# Tuning a minibinder against a DUF4168 domain

The binder covered a helical surface on a DUF4168 domain-containing protein from Cyanobacteriota. Its first helix lay along valines and glutamates, its second crossed an aromatic patch, and the loop between them reached an arginine. Nobody measured binding here: every structure and outcome came from prediction.

Target: MTYAGNQTAPVQASEIETQADSEPPASVPRQADASDIPTETVSQFVQAYLKVVDLVEKREIDLQRAETEAVSLQIQREIQAEAFDLIEAAGLTQQQYWQLLSLANIDPNFRERVLAQVEEAGL

Starting binder: RRKSFRRLFRYALRFFKENKGDEDYEEELFFIQLIFFHYELEYLASGEDEEEFEELRSEFESVMKEFEN

The two are predicted to dock like this:
Amino acid sequence: MTYAGNQTAPVQASEIETQADSEPPASVPRQADASDIPTETVSQFVQAYLKVVDLVEKREIDLQRAETEAVSLQIQREIQAEAFDLIEAAGLTQQQYWQLLSLANIDPNFRERVLAQVEEAGL
Amino acid sequence: RRKSFRRLFRYALRFFKENKGDEDYEEELFFIQLIFFHYELEYLASGEDEEEFEELRSEFESVMKEFEN
Repeated sequence: MTYAGNQTAPVQASEIETQADSEPPASVPRQADASDIPTETVSQFVQAYLKVVDLVEKREIDLQRAETEAVSLQIQREIQAEAFDLIEAAGLTQQQYWQLLSLANIDPNFRERVLAQVEEAGL
Repeated sequence: RRKSFRRLFRYALRFFKENKGDEDYEEELFFIQLIFFHYELEYLASGEDEEEFEELRSEFESVMKEFEN
């Protein structure tokens, strides 16, 4: 039950949420209004996000070369631990990062703010 | 384009299905969710490979539903 609403929301929510007021009290994405998120916080998220993306890209080679399932699982656990370290080094808690990532999947305006900074940083 | 999270998601999901040992399921599920959200964001940004995204989303939902209890 915990994840059902979040899993299906990205596809169905974009069309259903334009309809009636029967949807607004269901979840808490409006609790973090995208327009209220400081630019500094968006910058922290983007910095962490880009480093996590870079981490995953670099470790994918190791995953492709892994000769056993045990080695592959170990590499995945390392990716998870290193990603959390990168998030915290950027000044965010794991909970904050999770909330911002979820918001970027749900709210097109916040997503555009995030992706604009990602594009600028990527060149 | 960049498909790193799509590939990682496929790999993590396969491991989870093949290695259901009952221990640390919550940790594995959290990691799979984290990777899927990154993958979904990449899809939303590019709009590429809709058929593949829909297949993987369906597999993700199936796994989440199995452990919804």

Below, names like W98 always mean target residues, while binder residues go by position. Each variant was built on and compared with the reference, the best design up to then.

## The two binding helices

The first variant combined F to Y at position 5, A to T at 12, H to Y at 38 and E to D at 61. The phenylalanine had rested on V52, V53 and V56, the alanine grazed Q76, and position 61 lay off the interface. The histidine had nestled against Y49, Y97 and L101, hydrogen bonding to Y97. With these edits, predicted binding was greatly diminished, and no reliable complex emerged. Crowding by the tyrosines was plausible but untested.

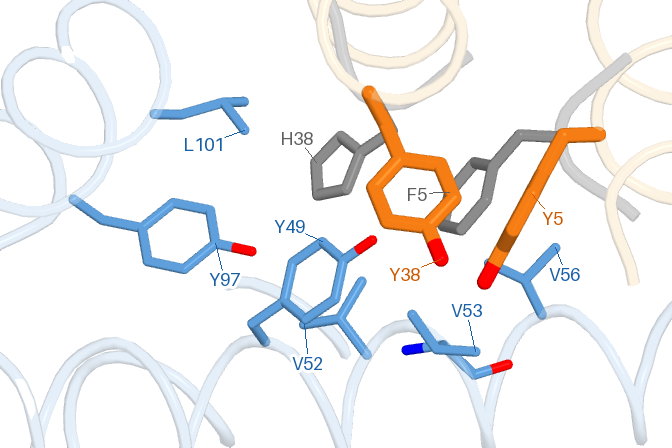
H to Y at 38 and F to Y at 5, overlaid on the earlier pose near Y97 and V53, with old side chains gray, new ones orange and target residues blue. These views use one predicted model apiece and draw its polar contacts as dashes; a bond that most other predictions lack is treated as absent in the text.

Next came F to N at positions 5, 15 and 30, plus R to K at 7. The rings had covered the valines, E69 and S72, and F84 and W98, respectively, while the arginine paired with E60. This binder was predicted to perform like the reference. Lysine kept the salt bridge and the asparagines made only light contact, suggesting those rings were dispensable in this combination.

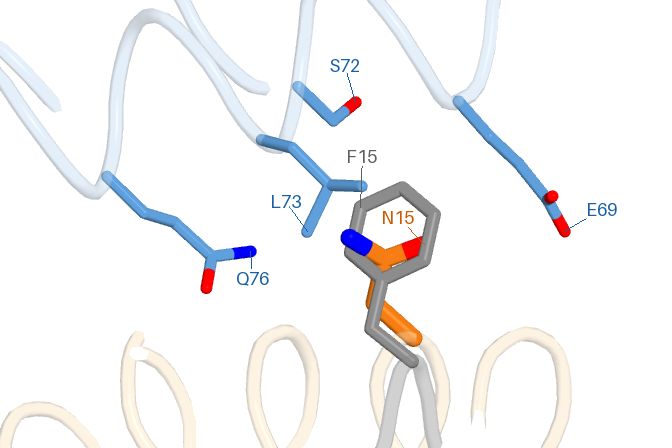
F to N at 15, beside E69, S72, L73 and Q76.

Another variant carried N to H at position 19, Q to Y at 33, R to W at 57 and E to T at 61. The asparagine had brushed E69, the glutamine leaned on W98, and the others had no lasting contact. The modelled complex formed about as readily. Tyrosine merely skimmed W98 and the other three stayed clear, consistent with peripheral positions.

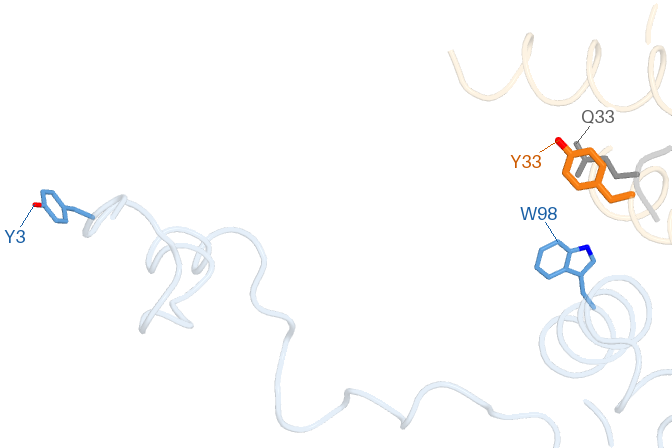
Q to Y at 33, near Y3 and W98.

H to V at position 38 replaced only the hydrogen bonding partner of Y97. This variant lost predicted affinity. Valine still reached Y49 and L101 but not Y97, so the histidine's length and polar ring probably mattered.

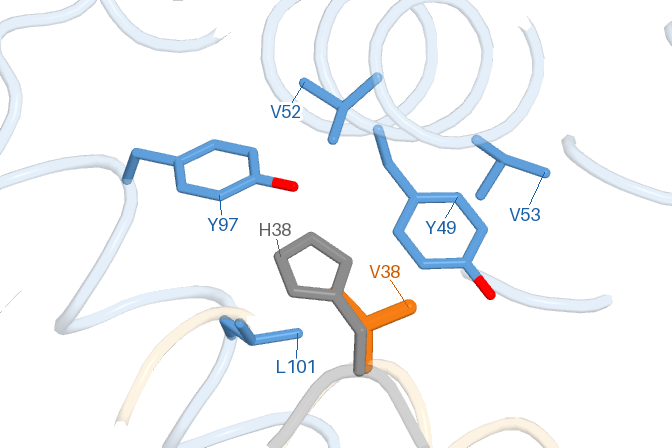
H to V at 38, among Y49, Y97 and L101.

S to A at position 4, Q to M at 33 and E to L at 40 altered residues touching E57, W98 and N105, respectively, alongside F to Y at 60, off the interface. In the model, this binder fell far short of the reference. It had no dependable placement, leaving the cause unclear.

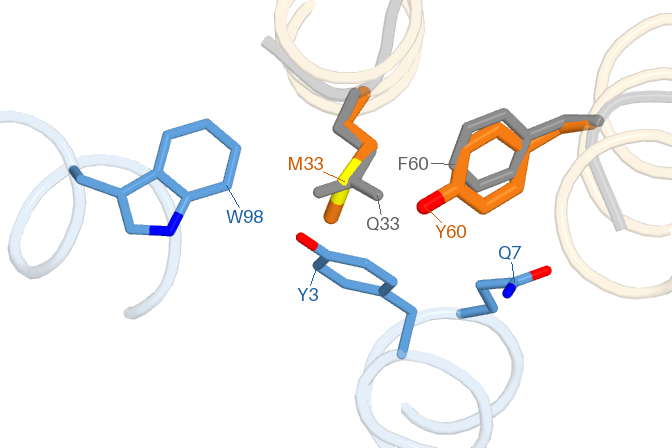
Q to M at 33 and F to Y at 60, overlaid on the earlier pose with Y3, Q7 and W98.

## The loop and its flanking helices

E to W at position 27 replaced a loop residue that had formed a salt bridge with R77. Predicted binding weakened. Tryptophan lay against Q80 and F84 instead, which apparently did not make up for the charge pair.

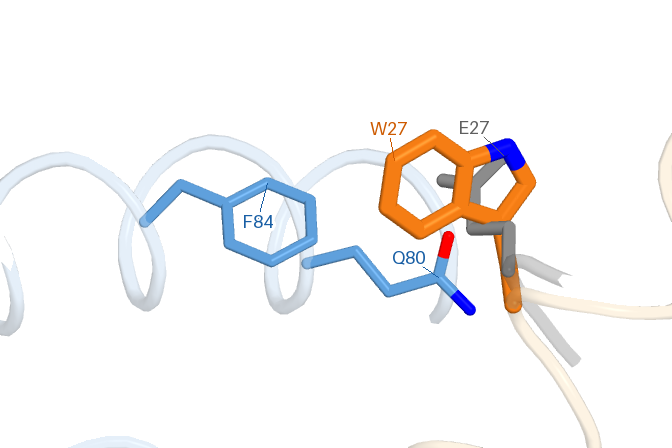
E to W at 27, near Q80 and F84, with the old binder overlaid on the new pose.

The next variant had S to M at position 4, Y to K at 11, F to L at 37 and S to K at 58. Position 4 had touched E57, and 58 nothing consistently. The tyrosine had contacted L63 and hydrogen bonded to S72, while the phenylalanine lay on W98 and L101. Computed performance matched the reference. Leucine kept both contacts and the backbone hydrogen bond to N105. Methionine spread across V56, E57 and E60, perhaps offsetting lysine's faint contact with L63.

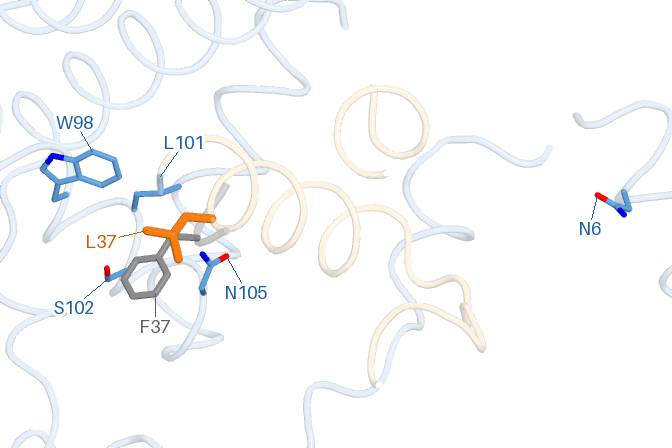
F to L at 37, beside W98, L101 and N105.

F to Q at position 15 changed just the ring over E69 and S72. The complex was predicted to form more readily, and this became the reference. Glutamine only brushed E69, L73 and Q76, but the binder shifted: position 8 gained I79, and 27 traded R77 for F84. An amide may have suited this largely polar patch, although its own contacts hardly explained the gain.

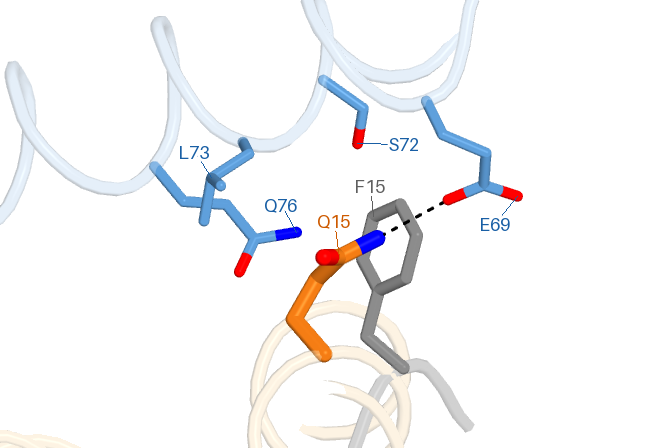
F to Q at 15, with E69, S72, L73 and Q76.

E to T at position 27 shortened the residue now resting on F84. Predicted affinity fell. Threonine met Q76 and R77 as the binder moved, and the first helix lost contacts with E57 and E60. That displacement may have been the cost.

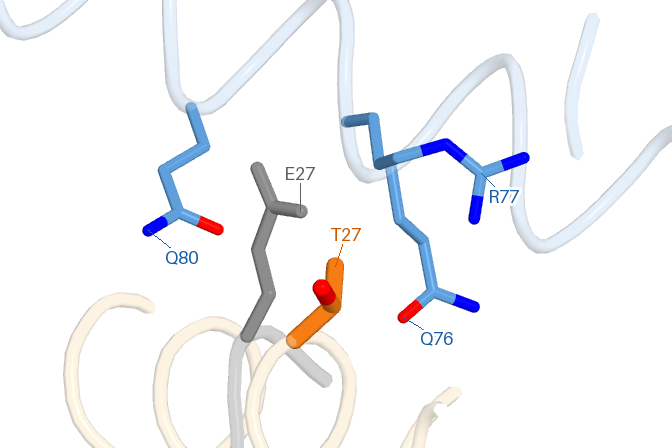
E to T at 27, near Q76, R77 and Q80, with the old binder overlaid on the new pose.

## The valine patch and the second helix

One variant joined A to Q at position 12, R to K at 14, H to F at 38 and A to V at 45. The alanines had grazed Q76 and touched L115, respectively, the arginine was free, and the histidine bonded to Y97. The model placed this binder far below the reference, with no credible docking. Phenylalanine could not supply that hydrogen bond, though the other edits may have contributed.

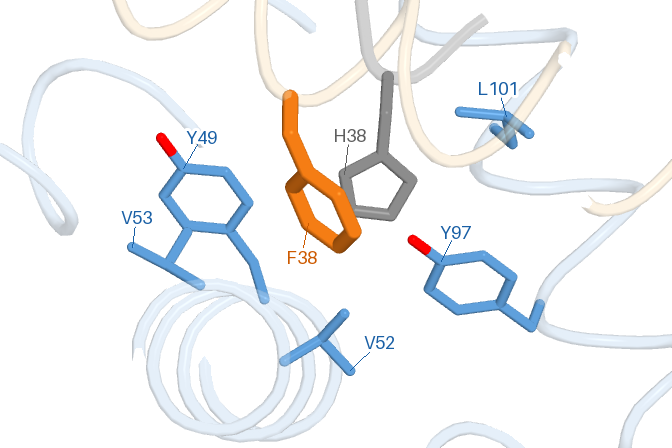
H to F at 38, near Y49, Y97 and L101.

S to M at position 4 and F to L at 37 returned, with R to F at 10 and N to Y at 19. Position 4 had met E57 and E60, and 37 had met W98, L101 and S102. Position 19 had skimmed L73, and 10 was free. Binding appeared diminished in the prediction. The binder slid, taking leucine toward F45 and Y49 and breaking position 7's salt bridge with E60. The repeated edits had been tolerated earlier, so context probably mattered.

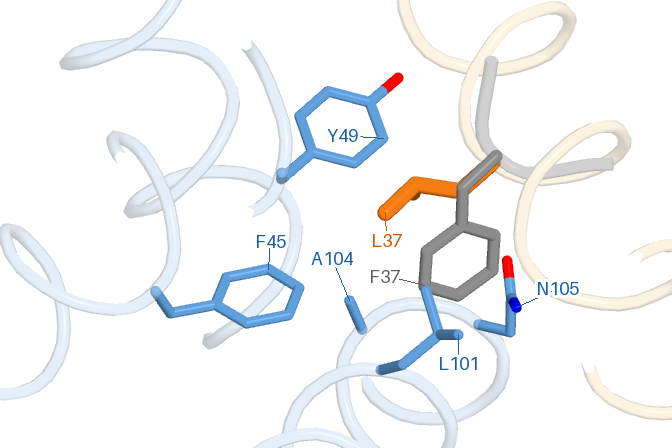
F to L at 37, near F45, Y49 and L101, with the old binder overlaid on the new pose.

Then came R to S at position 1, S to R at 4, F to W at 5 and E to R at 18. Positions 1 and 4 had contacted E57, 5 covered the valines, and 18 sat near the like-charged E69. This binder was predicted to underperform the reference. The new arginines formed salt bridges with E57 and E69, but tryptophan missed V52 and serine lost a backbone hydrogen bond to E57. Those losses may have outweighed the added charge pairs.

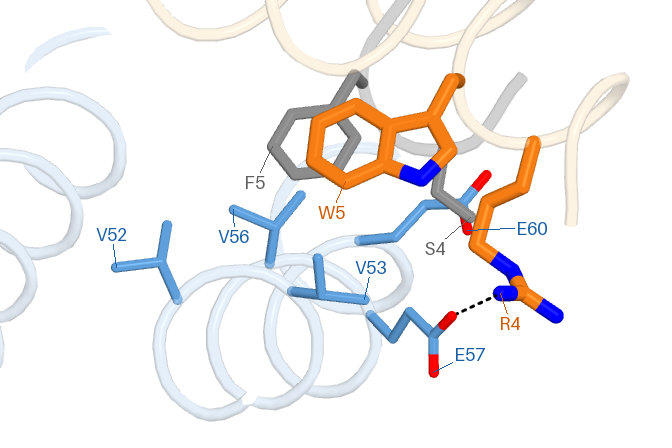
S to R at 4 and F to W at 5, beside V53, V56, E57 and E60.

L to K at position 44 put a charge where leucine had touched N105 and R111. The computed complex formed as readily as before. Lysine hydrogen bonded to the backbone of N105, perhaps balancing repulsion from R111.

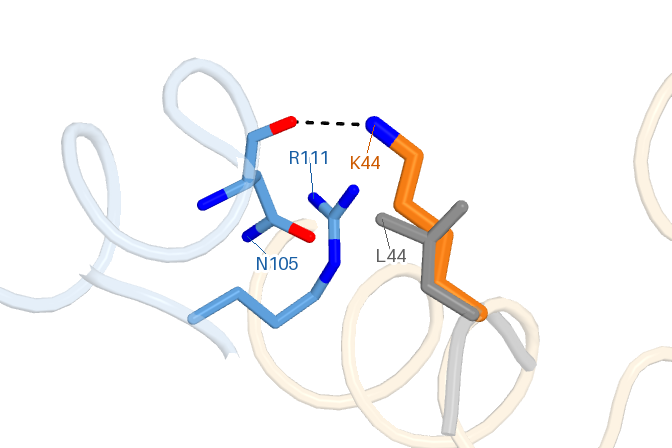
L to K at 44, next to N105 and R111.

F to W at position 5, on its own, enlarged the ring over V52, V53 and V56. Predicted affinity dropped sharply, and the binder found no trustworthy position. The indole was probably too bulky for this patch.

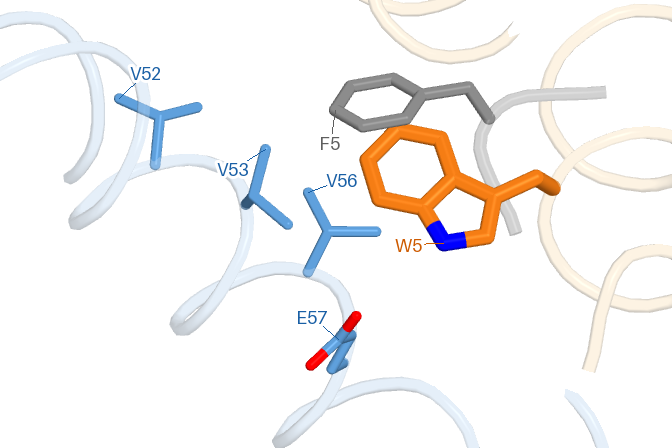
F to W at 5, with V52, V53, V56 and E57.

L to S at position 41 shrank a residue lying against Y49, A104 and R111. The modelled binder performed like the reference. Serine hydrogen bonded to Y49 and R111, apparently compensating for lost hydrophobic contact.

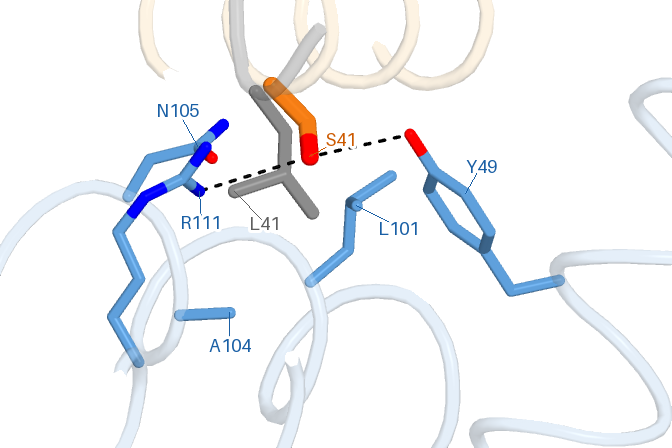
L to S at 41, near Y49, A104 and R111.

## The first helix, the loop and the aromatic patch

A further variant combined S to R at position 4, Y to K at 11, A to S at 12 and E to T at 27. The old residues had touched E57 and E60, L63, Q76 (lightly) and F84, respectively. Predicted binding was much diminished. Lysine bonded to the backbone of L63 and threonine to Q80, but the binder shifted, with position 7 losing E60 and 8 losing V56. Threonine had hurt on its own and was probably part of the problem.

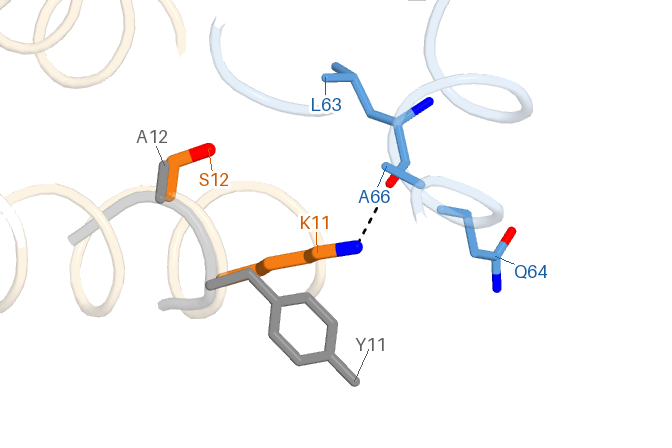
Y to K at 11 and A to S at 12, near L63, Q64 and A66, with the old binder overlaid on the new pose.

E to F at position 27 came with E to T at 28, F to D at 31 and E to Q at 40. Position 27 had rested on F84, 28 grazed Q80, 31 covered I79, Q80 and F84, and 40 touched N105. This binder was predicted to outperform the reference and replaced it. The new phenylalanine lay across L73, Q76 and R77, aspartate hydrogen bonded to Q80, and glutamine to N105, while threonine stayed clear. Loop positions 25 and 26 also gained L73 and R77. A better seated loop and the polar pairings may both have helped, but no edit was isolated.

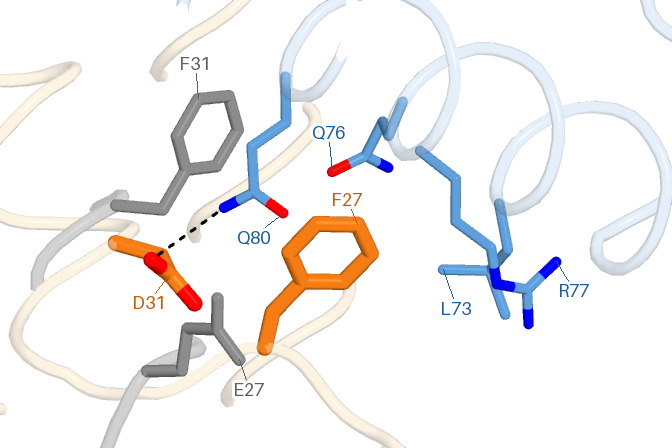
E to F at 27 and F to D at 31, near L73, Q76, R77 and Q80, with the old binder overlaid on the new pose.

F to W at position 5 was tried on this reference, where phenylalanine touched V53 and V56. The modelled complex formed far less readily. Tryptophan added a hydrogen bond to E57, but the binder moved and positions 4 and 7 lost contacts, again suggesting excess bulk.

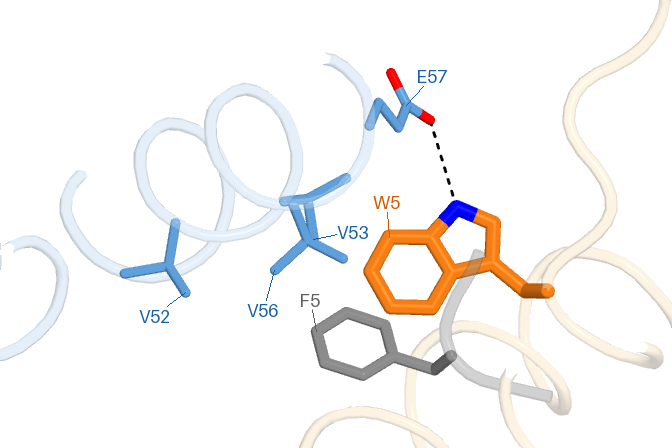
F to W at 5, beside V53, V56 and E57.

S to Y at position 4, Q to S at 15, H to L at 38 and A to V at 45 came together. The old residues had contacted V56 and E57, E69 and L73, the Y97 pocket, and L115, respectively. The variant lost much of its predicted affinity and had no convincing bound arrangement. Losing the histidine's hydrogen bond was a likely contributor.

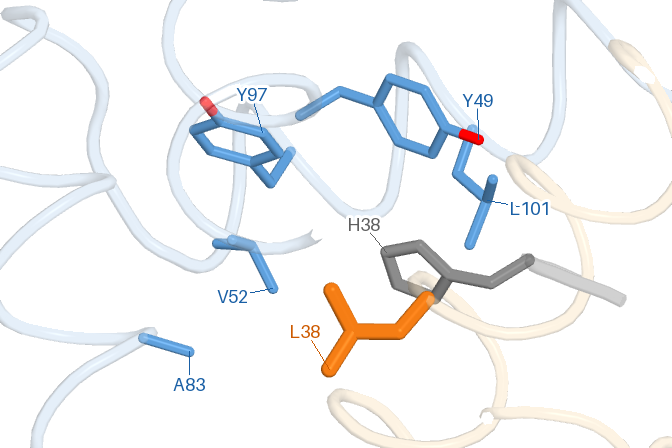
H to L at 38, among Y49, Y97 and L101.

## The interface as a whole

The best design carried F to Q at position 15, E to F at 27, E to T at 28, F to D at 31 and E to Q at 40. It was predicted to bind far better than the start, with a confidently modelled interface.

Final binder: RRKSFRRLFRYALRQFKENKGDEDYEFTLFDIQLIFFHYQLEYLASGEDEEEFEELRSEFESVMKEFEN

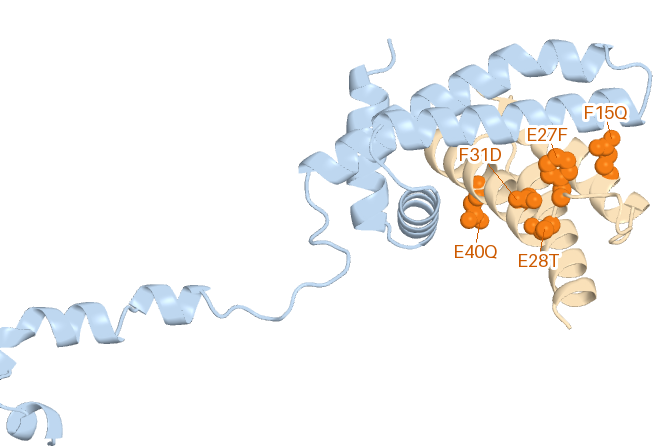
The final complex, with the target pale blue, the binder pale orange and side chains differing from the start as orange spheres.

The predictions favored histidine at position 38, fitted against Y49 and L101 and bonded to Y97. Every variant replacing it fared worse, though only valine was tested alone. On the first helix, they favored phenylalanine over tryptophan at 5, leucine at 8 against V56 and I79, a positive charge at 7 for E60, and glutamine at 15.

The second helix covered W98 with hydrophobic residues at 30, 34 and 37, while 41 and 44 accepted polar replacements that hydrogen bonded. Phenylalanine at 27, aspartate at 31 and glutamine at 40 were favored as a group, along with threonine at 28. The edits to avoid were tryptophan at 5, tryptophan or threonine at 27, and any replacement of the histidine at 38.